Stepwise mutation of an antibody Fv against a pyridoxamine 5'-phosphate oxidase family protein

The target is a pyridoxamine 5'-phosphate oxidase family protein from Eubacteriales Family XIII. Incertae Sedis.

Target sequence: MKEIINFLEQNKFGNLATSADGQPYVRPFEYGFKTDDGVFFYTSDDKAVYSQLQSNPKASFCATDENLTYVQLTGDVKFTDDKKYKDMMIQNSRNASKIYQSADNPQFKVFYMPHGHAMMHKHEGGYVCDENF

Starting VH and VL, each numbered sequentially: VH: EVQLQESGPSLVKPSQTLSLTCSVTGDSRKIYMFSWIRKFPGNKLEYMGYIFTKGVTNYHPSLKSRISITRDTSKNQYYLQLNSVTTEDTATYYCASLSEGVWGAGTTVTVSS VL: DIVLTQSPATLSVTPGDSVSLSCRASQSVKFRLHWYQQKSHESPRLLIKYTDELQSGIPSRFSGSGSGTDFTLSINSVETEDFGMYFCQQTFSTPYTFGGGTKLEIK

All structures and binding outcomes described here are computed predictions, not measurements.

The first step applies VL F31L + VL S93G to the starting antibody, our initial working design. VL Phe31 rests against target Gln91, Ser93, Arg94 and Ser97, while VL Ser93 has no stable contact. Computed binding goes down sharply, and both mutations are dropped. The variant cannot be placed reliably on the target. Leucine may cover this surface less well than a flat ring, though glycine could also loosen CDR-L3.

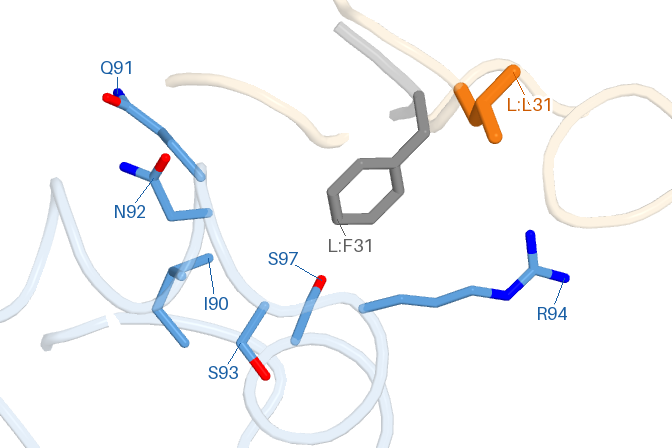
VL F31L beside target Gln91, Ser93, Arg94 and Ser97, with the old side chain gray, the new one orange and the target's residues blue. Dashes in these pictures mark polar contacts in a single prediction; only those that persist from model to model count as bonds in the text.

Next comes VL R32L + VL Y96H. VL Arg32 hydrogen-bonds to target Ser97 and the Gln101 backbone, and VL Tyr96 grazes target Gln101 and Ser102. Computed binding is about unchanged, so the working design stays. Leucine only brushes target Ile90, Gln91 and Ser97, histidine makes no lasting contact, and VH Ser99 loses its packing against target Gln101. The arginine's hydrogen bonds seem dispensable, perhaps because they scarcely repay the cost of removing water from a charged group.

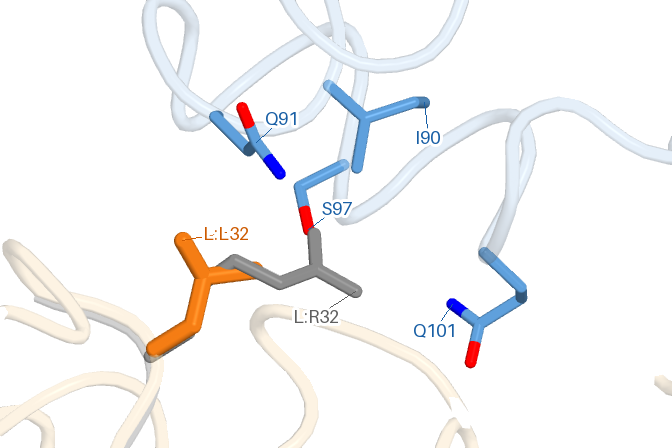
VL R32L with target Ile90, Gln91, Ser97 and Gln101.

The third step is VH Y32T + VL Y50K. VH Tyr32 hydrogen-bonds to the backbone of target Ile99 and leans on Gln101. VL Tyr50 lies against target Ser97 and Lys98, bonds to the Ser97 backbone, and uses its own backbone to bond to Arg94. The modelled interface deteriorates severely, and the pair is discarded. No dependable pose emerges. Lysine may be repelled by target Arg94 and Lys98, but losing either ring could also matter.

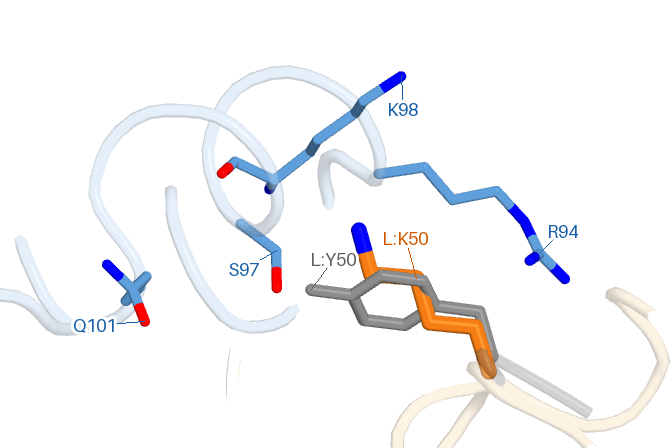
VL Y50K with target Arg94, Ser97, Lys98 and Gln101.

VL F31G + VL Y50L changes the phenylalanine that covers target Gln91, Ser93, Arg94 and Ser97, along with the tyrosine beside target Ser97 and Lys98. Computed binding goes down steeply, and neither mutation is kept. The model finds no convincing arrangement of the complex. Glycine has no side chain and leucine has neither ring nor hydroxyl, so lost packing along this largely helical stretch is a plausible cause.

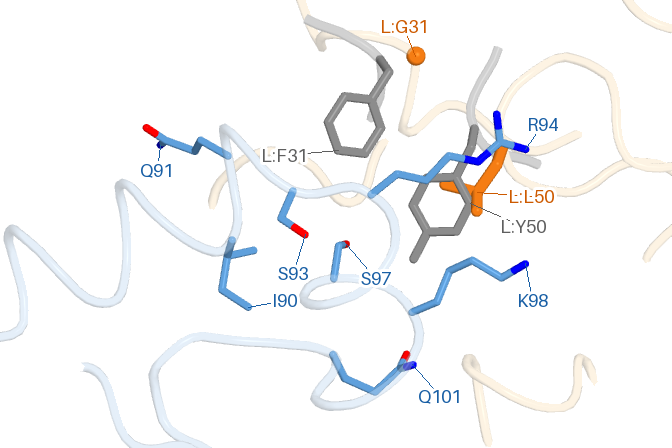
VL F31G + VL Y50L with target Gln91, Ser93, Arg94, Ser97 and Lys98.

In VH I31L + VL T94S, neither original residue has a steady hold on the target. The modelled interface improves, and this becomes the working design. The new residues make no stable contact either, but elsewhere VH Tyr32 gains a hydrogen bond to target Gln101, VH Asn58 gains one to target Asp104, and VL Arg32 settles against target Ile90. These conservative mutations may shift how the loops sit, although their contributions cannot be separated.

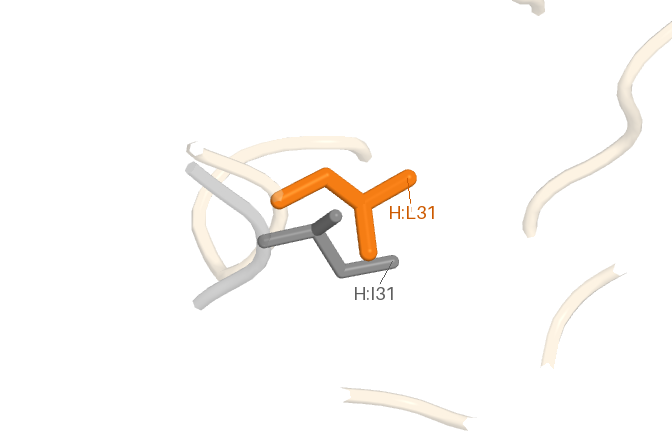
VH I31L, with no target residue near enough to draw.

The sixth step makes VH Y50K alone. This CDR-H2 tyrosine hydrogen-bonds to target Ser102 and Asp104 and presses against Asp104. Computed binding goes down a long way, so the tyrosine stays. The variant has no trustworthy pose. Lysine could in principle pair with aspartate, but its flexible chain probably cannot replace a rigid ring that both packs and positions a hydroxyl.

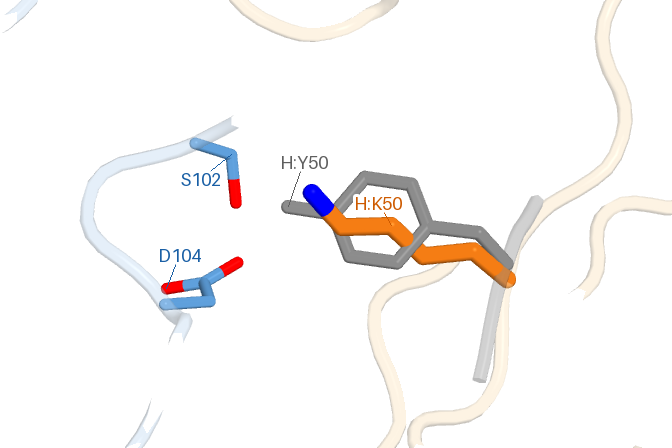
VH Y50K, overlaid on the earlier design's pose, with target Ser102 and Asp104.

VL Y96V replaces the CDR-L3 tyrosine that only skims target Gln101 and Ser102. The modelled interface deteriorates greatly, and the mutation is rejected. No reliable placement is found, and such faint contacts do not explain the loss. Since histidine is tolerated here alongside VL R32L, a ring may be needed to support the neighbouring loops or the junction of VH and VL.

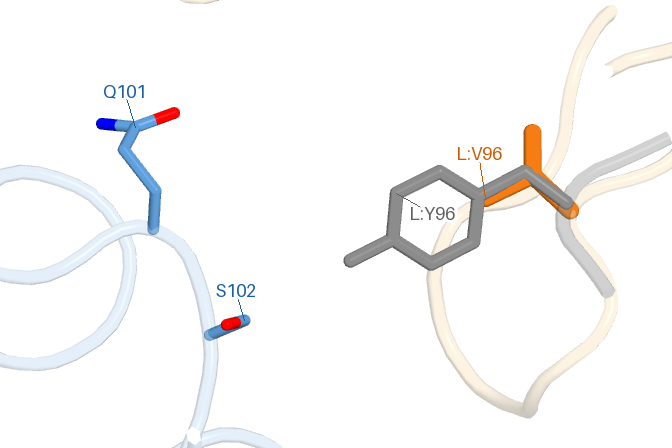
VL Y96V with target Gln101 and Ser102.

The eighth step, VL Y50N, changes only the tyrosine that engages target Arg94, Ser97 and Lys98. Computed binding goes down, leaving the working design as it is. Asparagine retains the bond from its backbone to target Arg94, but loses the packing and the bond to the Ser97 backbone. It is probably too small to span the surface that the ring covers.

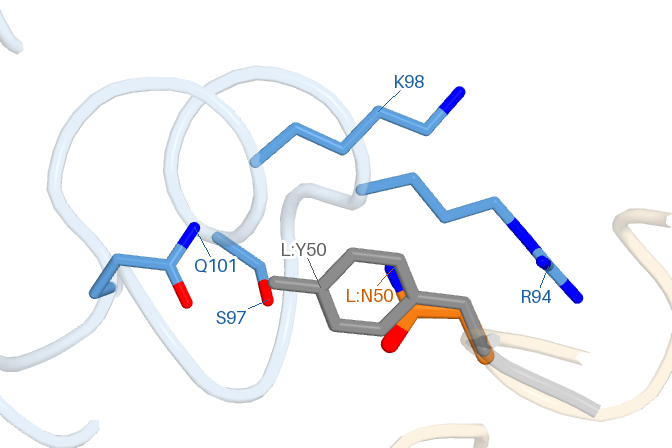
VL Y50N with target Arg94, Ser97, Lys98 and Gln101.

VH T57S + VL T51P alters threonines in light contact with target Asp104 and Arg94, respectively. The modelled interface deteriorates, and both threonines are retained. Serine has no lasting contact, while proline still grazes Arg94. VH Lys54 shifts from target Pro106 to Gln107, and VL Tyr50 loses its backbone bond to target Arg94. Proline restricts backbone shape and may distort CDR-L2, though the serine could share responsibility.

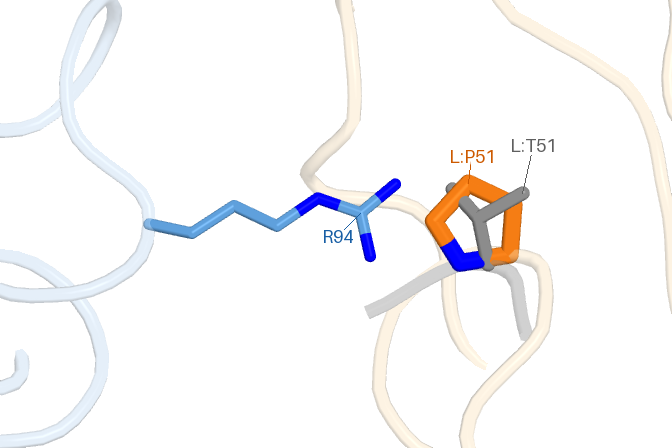
VL T51P with target Arg94.

The tenth step combines VH S99R + VL R32A. VH Ser99, in CDR-H3, sits against target Gln101, while VL Arg32 touches target Ile90 and bonds to Ser97 and the Gln101 backbone. Computed binding goes up, and both mutations enter the working design. VH Arg99 keeps the packing against Gln101, and alanine makes no stable contact. VL Tyr50 adds packing with target Arg94 and a hydrogen bond to Ser97, and VH Tyr50 packs against target Ser102. In exchange, VH Tyr32 loses its bond to target Gln101, VH Val56 leaves target Pro106, and VL Phe31 leaves target Ser97. Removing a bulky positive residue near the basic helix may let VL Tyr50 settle closer, and the new arginine offers longer reach, but neither mutation is tested alone.

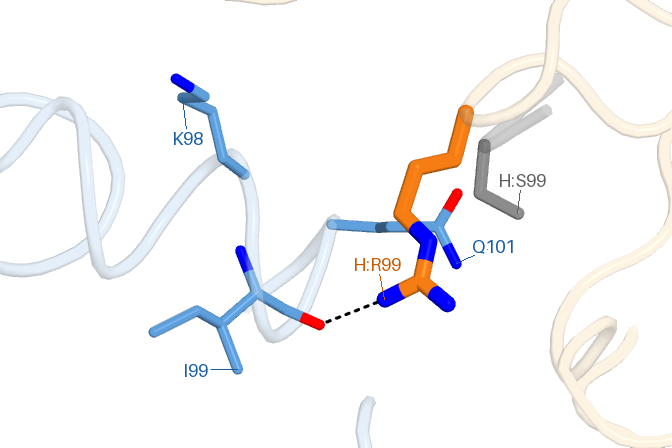
VH S99R with target Lys98, Ile99 and Gln101.

VH F52Y + VH N58D follows. VH Phe52 lies over target Asp104, Asn105 and Pro106, and VH Asn58 hydrogen-bonds to Asp104. The modelled interface deteriorates badly, so the pair is set aside. Tyrosine preserves the packing and adds hydrogen bonds to target Ser102 and the backbones of Tyr100 and Ser102. The new aspartate, however, puts a negative charge close to target Asp104. That repulsion likely outweighs the added bonds, and the effect of the tyrosine alone remains unknown.

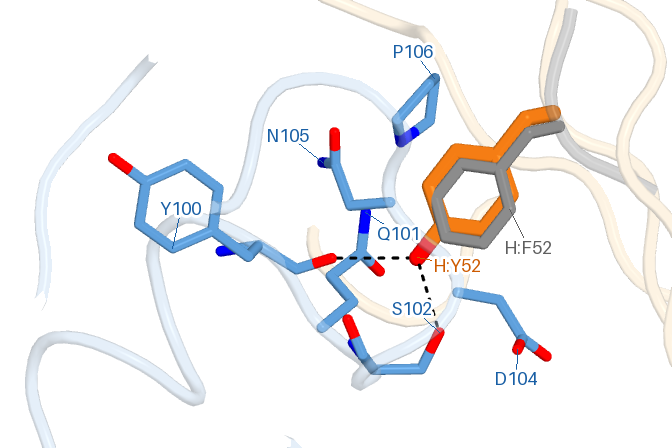
VH F52Y with target Tyr100, Ser102, Asp104, Asn105 and Pro106.

The twelfth step is VH T57I + VL Y50N. VH Thr57 just reaches target Asp104, while VL Tyr50 now packs along target Arg94, Ser97 and Lys98 and bonds to Arg94 and Ser97. Computed binding goes down heavily, and the working design stands. No pose is clear enough to read. The loss exceeds that from VL Y50N alone, perhaps because the tyrosine now does more work, or because isoleucine fits poorly near an aspartate.

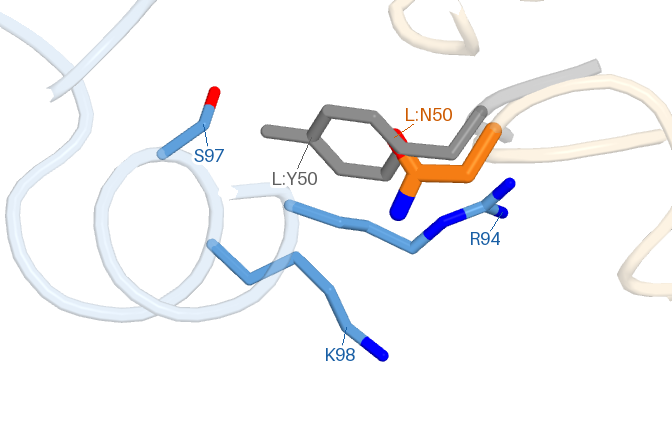
VL Y50N, overlaid on the earlier design's pose, with target Arg94, Ser97 and Lys98.

VH K54S swaps a CDR-H2 lysine that rests on target Pro106. The modelled interface deteriorates, and lysine is kept. Serine scarcely reaches the proline, VH Phe52 also loses contact with it, and VH Asn58 loses its bond to target Asp104. The long lysine chain may help seat this loop, and its charge may suit the nearby aspartate.

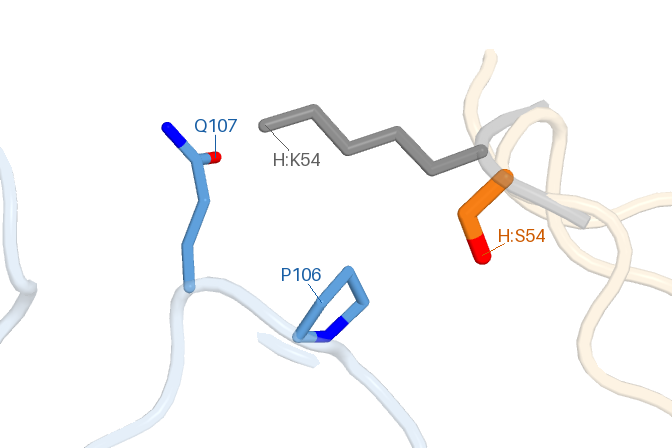
VH K54S with target Pro106 and Gln107.

VH Y32R replaces a CDR-H1 tyrosine that by now has no stable target contact. Computed binding goes up, and the mutation joins the working design. Arginine lightly touches target Gln101 and Gln107, and VH Phe52 gains packing against target Ser102. These small changes do not fully explain the gain, though a long polar side chain may suit this glutamine-lined edge.

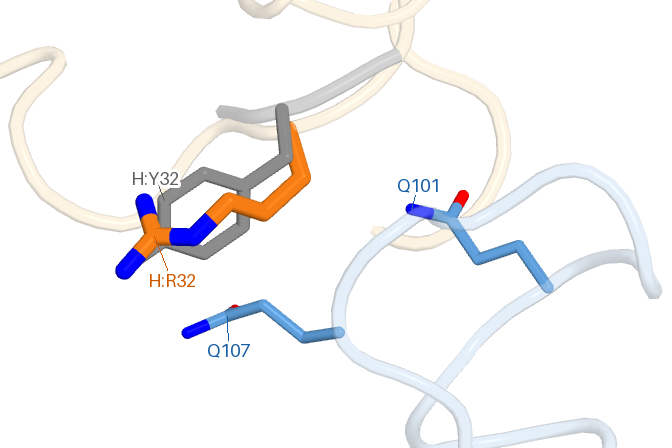
VH Y32R with target Gln101 and Gln107.

The best design overall carries VH I31L + VH Y32R + VH S99R + VL R32A + VL T94S. Its computed binding is far above that of the start, and its interface is modelled with confidence.

Final sequences: VH: EVQLQESGPSLVKPSQTLSLTCSVTGDSRKLRMFSWIRKFPGNKLEYMGYIFTKGVTNYHPSLKSRISITRDTSKNQYYLQLNSVTTEDTATYYCASLREGVWGAGTTVTVSS VL: DIVLTQSPATLSVTPGDSVSLSCRASQSVKFALHWYQQKSHESPRLLIKYTDELQSGIPSRFSGSGSGTDFTLSINSVETEDFGMYFCQQTFSSPYTFGGGTKLEIK

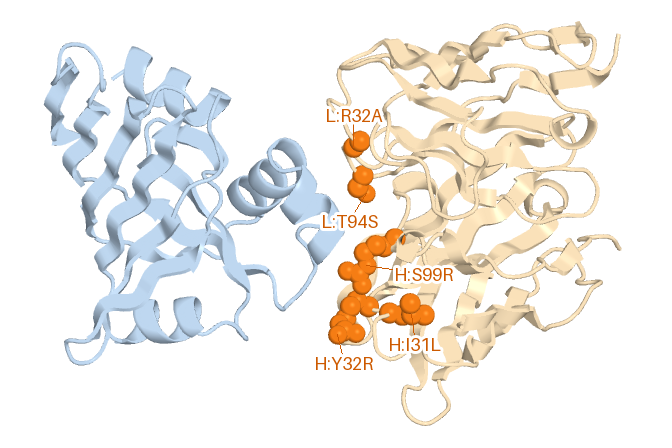
The final complex, with the target pale blue, the binder pale orange and side chains that differ from the start as orange spheres.

Along the target's stretch from Gln91 to Lys98, the predictions favor aromatic rings flanked by acidic residues. VL Tyr50 covers target Arg94, Ser97 and Lys98, and VL Phe31 covers target Gln91 through Arg94, although the case for phenylalanine rests on paired mutations. VL Asp52 and Glu53 form salt bridges with this basic patch, VL Lys30 bonds to target Asn92, and VL Phe92 meets target Gln91, but these positions are untested.

Around the target's loop from Gln101 to Pro106, the predictions favor a hydrogen-bonding tyrosine at VH 50 and a long side chain such as lysine at VH 54, with VH Met33, Phe52 and Val56 supplying further packing. They also favor arginine at VH 32, and alanine at VL 32 together with VH Arg99, which in the final model packs against target Gln101 and bonds to the Ile99 backbone.

The predictions argue against replacing either Tyr50, putting valine in place of the ring at VL 96, or shortening VH Lys54. Paired mutations also caution against a negative charge beside target Asp104 and proline at VL 51. Because residues with little or no target contact can move computed binding in either direction, the positions that support the loops deserve attention too.